# Fitting a minibinder to a ClbS/DfsB four-helix bundle

A lone tryptophan marks one end of the binding site on this target, a ClbS/DfsB family four-helix bundle protein from a Caldilineaceae bacterium. The rest of the site is a helical surface of methionines, alanines and other nonpolar residues, interspersed with polar and charged ones.

Target sequence: MSDEQEPQTCKELNKAMAMAAISLVGWIQDLDEDERTTPGAEGWSVKDHVAHLDVWLRGMVALLRHEDRVAAMGVDAADFESGDFERMNATIYARHRDKSWDEVWGDYMATLDAFNETLTDLDDADLQRPYASFLPDAAEDDGDGAPIVGWIVGNSYHHINEHLPWMQAIVAGQNG

Starting minibinder, 77 residues: DDDDDKELLKLARKILEYYMSRGGDDDDDNSYFYVLLRLILRFLEDLKDDEDDDEYSDILREARELERELRRERRRQ

Predicted structure:
Amino acid sequence: MSDEQEPQTCKELNKAMAMAAISLVGWIQDLDEDERTTPGAEGWSVKDHVAHLDVWLRGMVALLRHEDRVAAMGVDAADFESGDFERMNATIYARHRDKSWDEVWGDYMATLDAFNETLTDLDDADLQRPYASFLPDAAEDDGDGAPIVGWIVGNSYHHINEHLPWMQAIVAGQNG
Amino acid sequence: DDDDDKELLKLARKILEYYMSRGGDDDDDNSYFYVLLRLILRFLEDLKDDEDDDEYSDILREARELERELRRERRRQ
């Protein structure tokens, strides 16, 4: 399935999410511990990429539950508000790099399950709601701006599809 | 899109068969299969009104049965 078009329905979103998650898990399950935890040339291991995917998805789960996205991600509020992705990602990396594979993987599986639950509560019209309408203190009239579906996509299946080839390159470099 | 649906149905069957053959005795493997199973089940439920075919119905029934069994096991933990 091409991801060039944003989904217009929950059915399209659920399908894309299932395909991405199956591809990631199917590939990762065949790796041994060294393949999962050895840093590549750029400094991240497969484990570091999974922790990164987990934290960004966890932020979306929080937002869809009308909870504090920044707190859920454990990043600095000023970095988040300014859009300093480099600093946010460095913070995420630093906080999670010393966790075992089992801790990171278990956390990610829990986040995927939680994300699946939040999608169950959405209908097609909800995908078109503005980001601001999901904020914890959203008023009835907080209805302006870009639809939430773009953030859902960018933090879920598109994010997986972006990072999976990078993880695969790490392992391919080890086998050399 | 129809090719993607058929691909997901094939993957769903493979995952169900793989999990059934393992018997649910691996801790980490069982954890991720449960998550994948629930993702696949949601996809299958979304297709329910669009598909009327014996293979689809069989996969959906098997997925529901397995999900109920795994949910029971997770409550014991």
């Amino acid at each position: 399935m091409s991801d060039e078009q944003e989904p217009q329905t929950c059915k399209e979103l659920n399908k894309a999410m299932a395909m991405a998650a199956i591809s990631l898990v199917g590939w990762i399950q065949d790796l041994d511990e060294d393949e999962r935890t050895t840093p590549g040339a750029e400094g991240w291991s497969v484990k570091d990429h999974v922790a990164h995917l987990d934290v960004w998805l966890r932020g979306m789960v929080a937002l869809l539950r009308h909870e504090d996205r920044v707190a859920a991600m454990g990043v600095d509020a000023a970095d988040f508000e300014s859009g300093d992705f480099e600093r946010m990602n460095a913070t995420i990396y630093a906080r999670h790099r010393d966790k075992s594979w089992d801790e990171v993987w278990g956390d990610y599986m829990a986040t995927l399950d939680a994300f699946n639950e939040t999608l169950t509560d959405l209908d097609d019209a909800d995908l078109q709601r503005p980001y601001a309408s999901f904020l914890p203190d959203a008023a009835e009239d907080d209805g302006d701006g870009a639809p939430i579906v773009g953030w859902i996509v960018g933090n879920s299946y598109h994010h997986i599809n972006e990072h999976l080839p990078w993880m695969q390159a790490i392992v391919a470099g080890q086998n050399g | 899109d129809d090719d993607d649906d058929k691909e997901l149905l094939k993957l769903a069957r493979k995952i169900l068969e793989y999990y059934m053959s393992r018997g649910g005795d691996d801790d980490d493997d069982n954890s991720y299969f449960y998550v994948l199973l629930r993702l696949i089940l949601r996809f299958l439920e979304d297709l329910k009104d669009d598909e009327d075919d014996d293979e689809y119905s069989d996969i959906l029934r098997e997925a529901r049965e397995l999900e109920r069994e795994l949910r029971r096991e997770r409550r014991r933990q």

The binder approaches with its first two helices. Its Y32 lies against that tryptophan, target W105, while its D50 pairs with target K11 at the far end. All structures here are predictions, and every effect comes from comparing modelled interfaces, with nothing measured. Each mutant is built on, and compared with, the best design so far, called the working design.

## 1. K14R/D46I

With K14R/D46I, the modelled interface improves. On helix 1, K14 had no lasting partner, whereas R14 forms a salt bridge with target D30 and a hydrogen bond to the backbone of G26. On helix 2, I46 gives up the aspartate's hydrogen bond to target N14 but lies against K11, N14 and K15, whose side-chain carbons can accommodate a nonpolar neighbour. Either edit could be responsible, and both enter the working design.

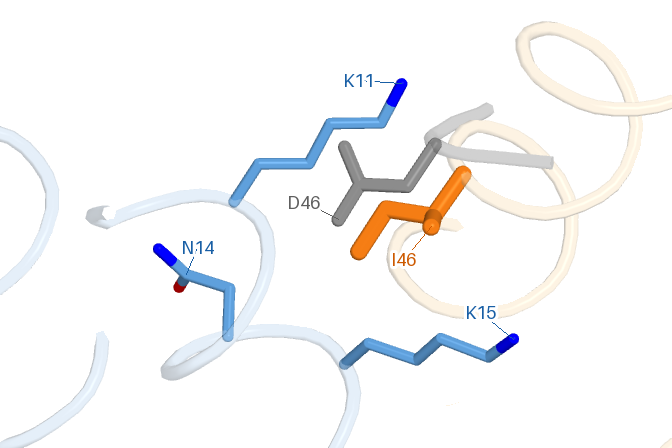
D46I beside target K11, N14 and K15, with the old binder overlaid on the new pose, the old side chain gray, the new one orange and target residues blue. Dashes in these pictures mark polar contacts in a single prediction; some don't hold up in repeat predictions, and the text doesn't count them.

## 2. I15P

I15P is predicted to be damaging. The binder's I15 rests on target V25 and G26, and with proline there the model finds no reliable binding arrangement. Proline lacks the backbone NH that a helix needs, so it probably distorts helix 1. The working design keeps I15.

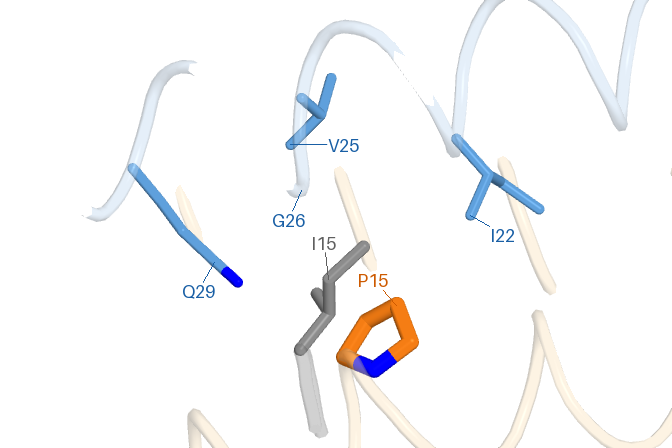
I15P with target I22, V25, G26 and Q29.

## 3. L39A/R42H

Predicted affinity decreases with L39A/R42H, and the binder can no longer be placed with confidence. L39 had touched target A21, and R42 had hydrogen-bonded to target N14. Both replacements are shorter and may leave the middle of helix 2 poorly supported. Neither is kept.

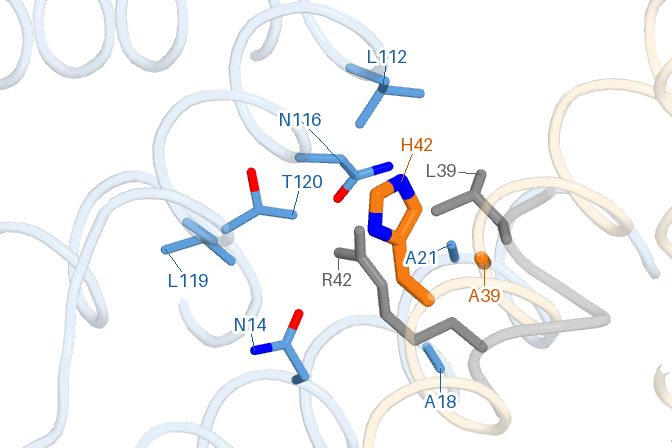
L39A and R42H near target N14, A18, A21, L112 and N116.

## 4. L8V

L8V makes the modelled interaction much stronger. Valine sits against target M19 and I22, just as leucine did. Elsewhere, binder F43 trades target A18 for K15, and binder L11 loses touch with target I22 and G26. The smaller side chain may let the helices seat more comfortably, but the contacts do not explain so large a gain. V8 joins the working design.

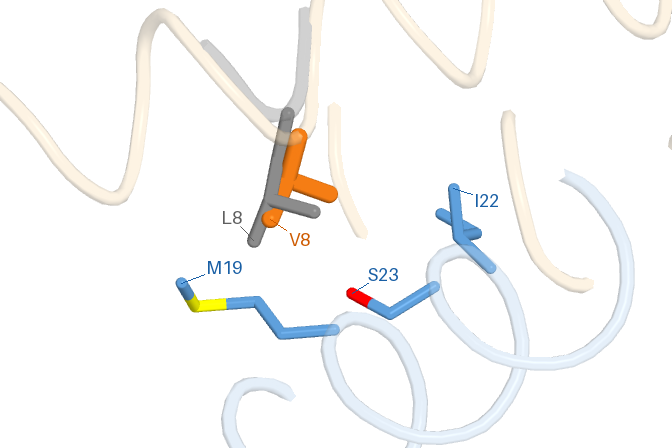
L8V with target M19, I22 and S23.

## 5. V8F/A12G

The V8F/A12G mutant is predicted to bind far worse. F8 keeps target M19 but loses I22, while G12, like the alanine before it, only grazes target I22. The ring may be too bulky here, and glycine tends to loosen helices, so either could contribute. Both edits are dropped.

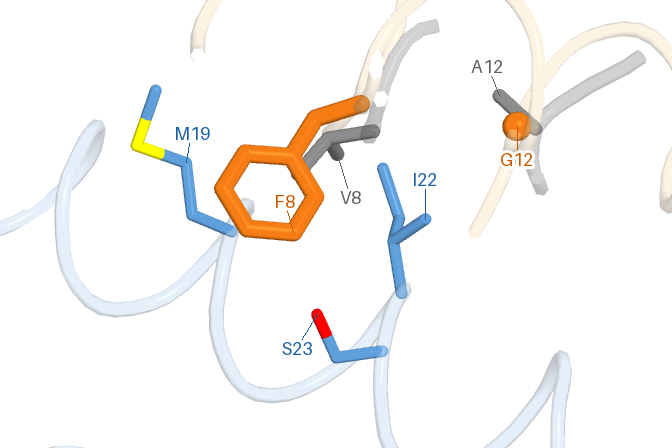
V8F and A12G beside target M19, I22 and S23.

## 6. R42A/D50A

The modelled interface deteriorates with R42A/D50A. R42 had hydrogen-bonded to target N14 and N116, and D50 had formed a salt bridge with target K11. Neither alanine holds on to the target. This mutant cannot tell us which loss matters more, and the working design stands.

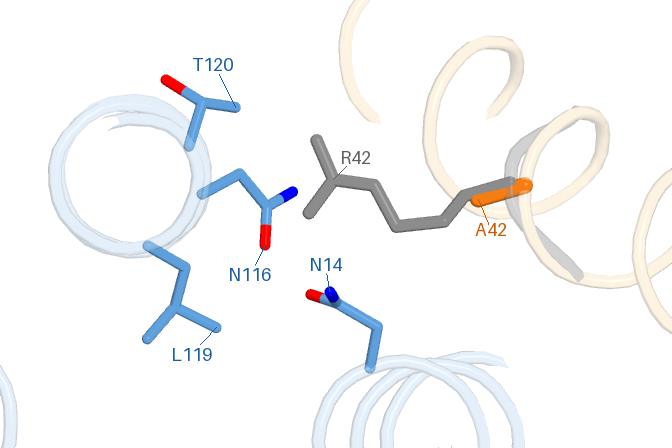
R42A with target N14, N116, L119 and T120.

## 7. D4L/I15V

D4L/I15V brings a large drop in predicted affinity. L4 leans on target M19, which the aspartate hardly reached. V15 keeps target V25 and picks up Q29, but loses I22 and G26. Thinner nonpolar coverage could be the cause, as could removing an aspartate from the start of a helix, where negative charge is stabilizing. The pair is discarded.

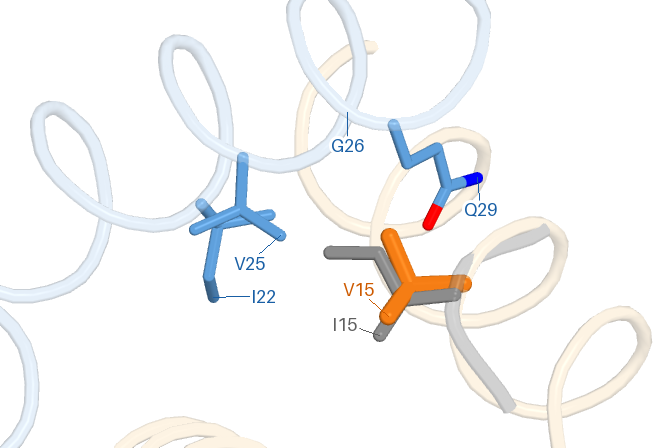
I15V near target I22, V25, G26 and Q29.

## 8. R42M/I46M

With R42M/I46M, the modelled interaction gets weaker. M42 still touches target N14 but cannot reproduce arginine's hydrogen bonds to N14 and N116. M46 stays against target N14 and K15 while losing K11, and binder D50 loses its salt bridge to that lysine too. Length alone seems a poor substitute for arginine's polar tip, though position 46 may share the blame. R42 and I46 stay.

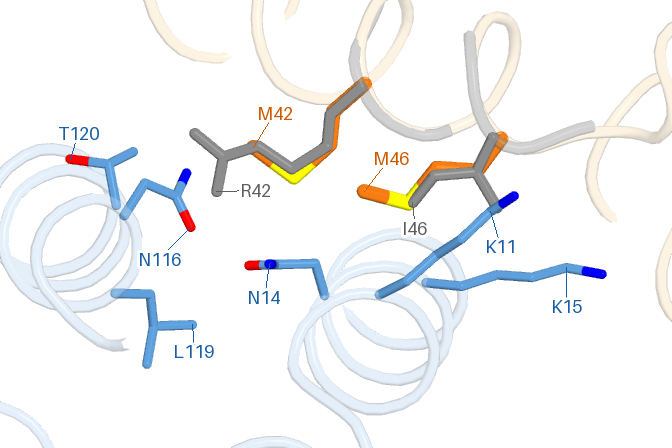
R42M and I46M with target K11, N14, K15, N116, L119 and T120.

## 9. D50K

D50K is predicted to be tolerated. The charge reversal removes the salt bridge to target K11, and K50 finds no other partner. That bridge therefore looks dispensable, which points to R42A as the likelier problem in mutant 6. With nothing gained, the working design retains D50.

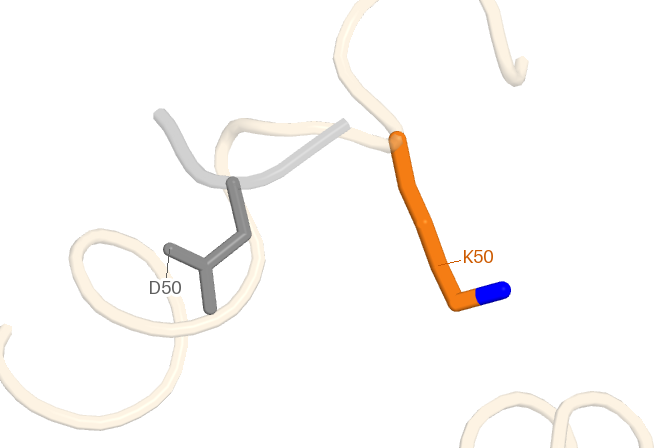
D50K, with the old binder overlaid on the new pose and no target residue close enough to draw.

## 10. F43W/D49A

F43W/D49A is predicted to bind worse. F43 covered target K15, M19 and I22, whereas the larger W43 lies over A18, A21, I22, V25 and L112. Binder I15 and I40 lose target I22, and L36 loses V25, suggesting that tryptophan crowds out its neighbours. A49 also gives up a salt bridge to target K11. Neither edit is carried forward.

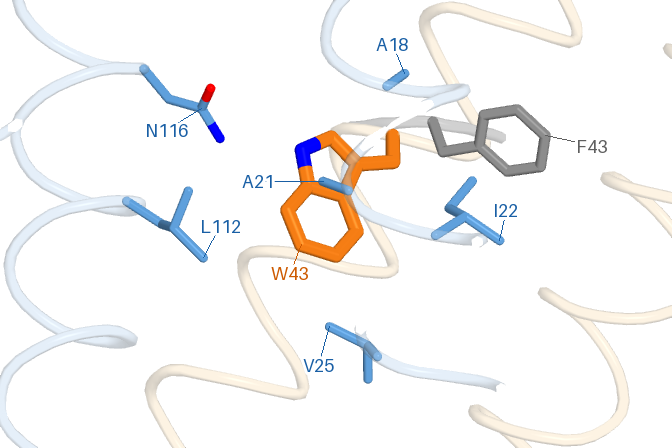
F43W among target A18, A21, I22, V25, L112 and N116, with the old binder overlaid on the new pose.

## 11. Y32D/L39Y

For Y32D/L39Y, predicted affinity decreases. Y32 had spread over target W105, G106 and M109 and hydrogen-bonded to the backbone of D102. D32 hydrogen-bonds to W105 and touches M109, but has no ring to cover this patch. Meanwhile Y39 replaces leucine's glancing contacts with firm ones to target M17, A18, L112 and N116, plus hydrogen bonds to the backbone of the last two. Losing the ring at 32 may outweigh those gains. The pair is set aside.

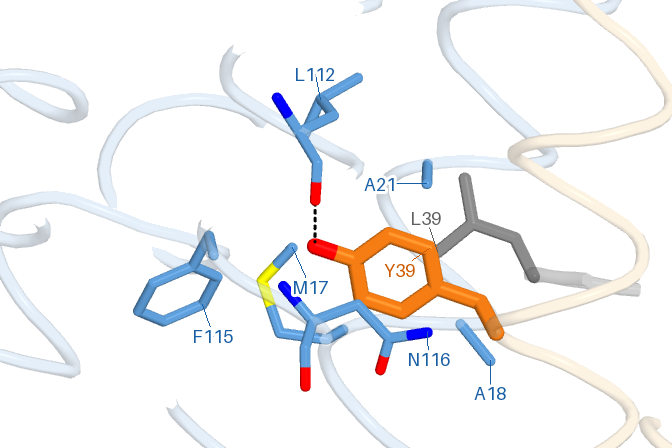
L39Y with target M17, A18, A21, L112, F115 and N116.

## 12. L39M/R42H

The modelled interface deteriorates sharply with L39M/R42H. M39 reaches target M17, A21 and N116, while H42 keeps a hydrogen bond to target N14, loses the one to N116, and meets L119 and T120. The whole binder also moves, separating V8 from target I22 and R14 from target D30. New local contacts apparently cannot make up for the displacement. The working design is unchanged.

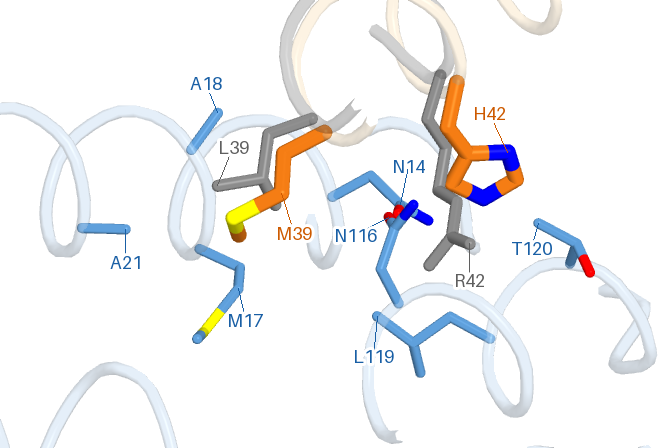
L39M and R42H near target N14, M17, A18, A21 and N116, with the old binder overlaid on the new pose.

## 13. Y18N/L39Y

Y18N/L39Y is predicted to be advantageous. Binder N18 only brushes target Q29, where the tyrosine had rested. Y39 fills the space lined by target M17, A18, A21, L112 and N116, again hydrogen-bonding to the backbone of L112 and N116. Tyrosine suits such a spot, with a ring for the nonpolar walls and a hydroxyl for the backbone. It is the likelier source of the gain, implicating Y32D in mutant 11, although it is never tested alone. Both edits enter the working design.

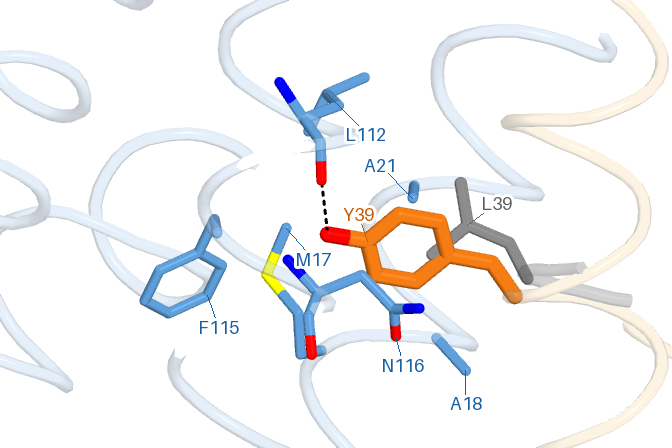
L39Y beside target M17, A18, A21, L112, F115 and N116.

## 14. V35I/E73A

V35I/E73A leaves predicted affinity about the same. I35 adds target M109 to valine's contacts with L112 and D113, but binder L36 loses M109, so the contact merely changes hands. Position 73, on helix 3, stays clear of the target in both forms. The edits are not kept.

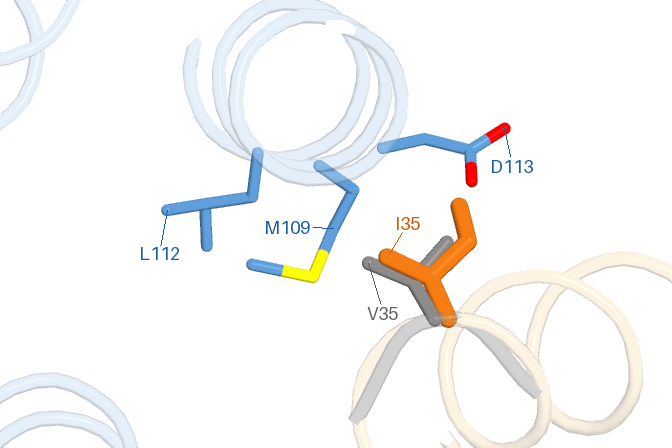
V35I with target M109, L112 and D113.

## 15. D5E/I15V

D5E/I15V is predicted to be tolerated. E5 preserves the salt bridge to target K15 and also lies along K15 and M19. V15 retreats from target I22 and V25, only skimming G26 and Q29. The edits may offset each other, or D4L may have driven the drop in mutant 7. The working design keeps D5 and I15.

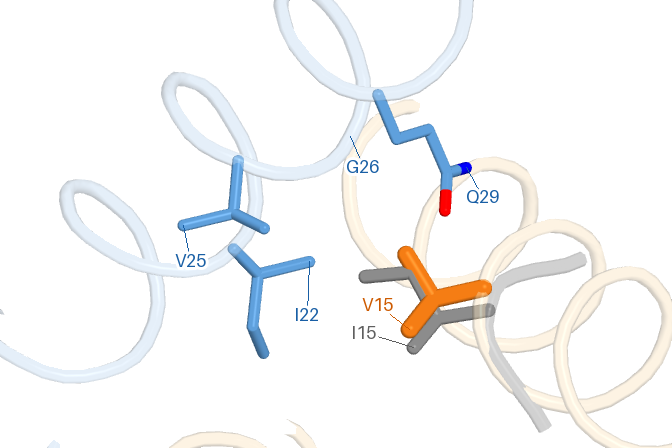
I15V beside target I22, V25, G26 and Q29.

## 16. V35I

On its own, V35I weakens the modelled interaction. I35 extends its reach to target V25, W105 and M109, but the binder settles differently, with V8 and A12 leaving target I22 and L11 leaving S23. The extra bulk may lever helix 1 out of place, though the contacts do not explain why the same edit is neutral alongside E73A. V35 stays.

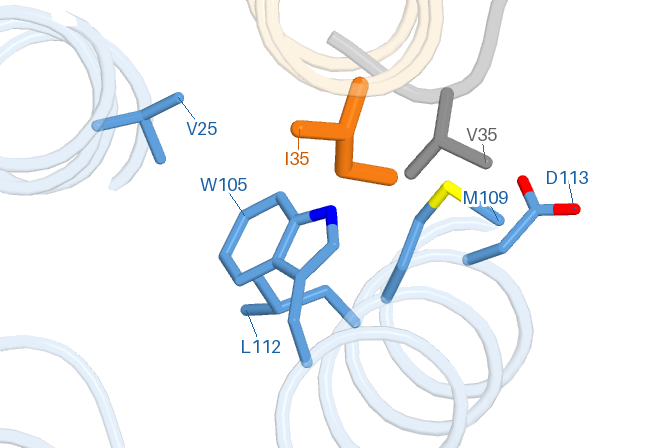
V35I among target V25, W105, M109, L112 and D113.

## 17. D5Q

The modelled interface holds steady with D5Q. Glutamine exchanges the salt bridge to target K15 for a hydrogen bond and rests against K15 and M19. A neutral polar side chain seems to serve as well as an acid here. The edit is not adopted.

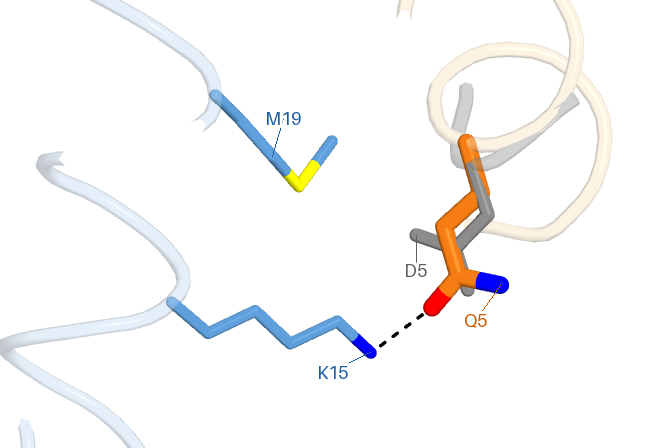
D5Q with target K15 and M19.

## 18. L47V

L47V makes no appreciable difference to predicted binding. Both side chains sit at the edge of the interface, just within reach of target K15, so there is probably little to gain or lose. Binder L36 loses contact with target M109 at no evident cost. The working design keeps L47.

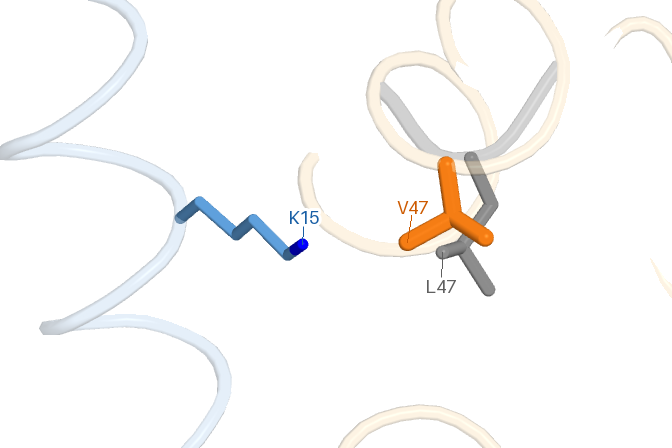
L47V near target K15.

## What this target wants from a binder

The best design is mutant 13, which carries L8V/K14R/Y18N/L39Y/D46I. It has a confidently modelled interface and is predicted to bind far better than the starting design.

Final sequence: DDDDDKEVLKLARRILENYMSRGGDDDDDNSYFYVLLRYILRFLEILKDDEDDDEYSDILREARELERELRRERRRQ

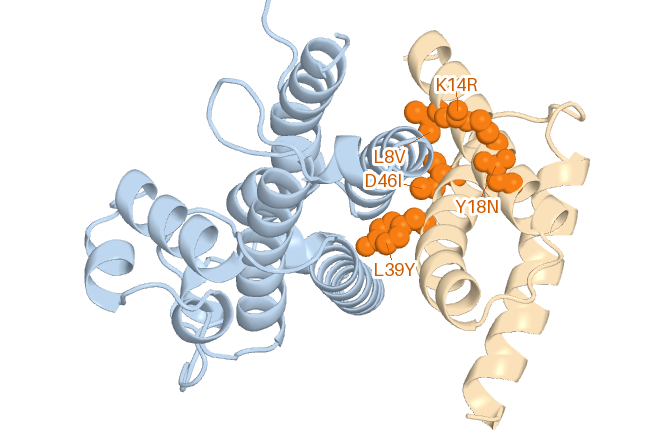
The final complex, with the target pale blue, the binder pale orange and side chains that differ from the start shown as orange spheres.

The predictions favor a closely fitted nonpolar centre around target M19, I22 and V25. Binder V8, A12, I15, L36, I40 and F43 supply it, with the compact valine at 8 the clearest single gain. They also appear to favor tyrosines at 32, over target W105 and M109, and at 39, reaching the backbone of target L112 and N116.

Around that centre, the preferred designs have arginine at 42 to hydrogen-bond with target N14 and N116, arginine at 14 to meet target D30, and isoleucine at 46 along target K11 and K15. These preferences, like those for the tyrosines, rest on paired edits. Positions 5, 47 and 50 look more forgiving.

The predictions argue against proline at 15, replacing R42 or Y32, and probably extra bulk at 8, 35 or 43. On this surface, a larger side chain can gain contacts of its own while costing its neighbours theirs.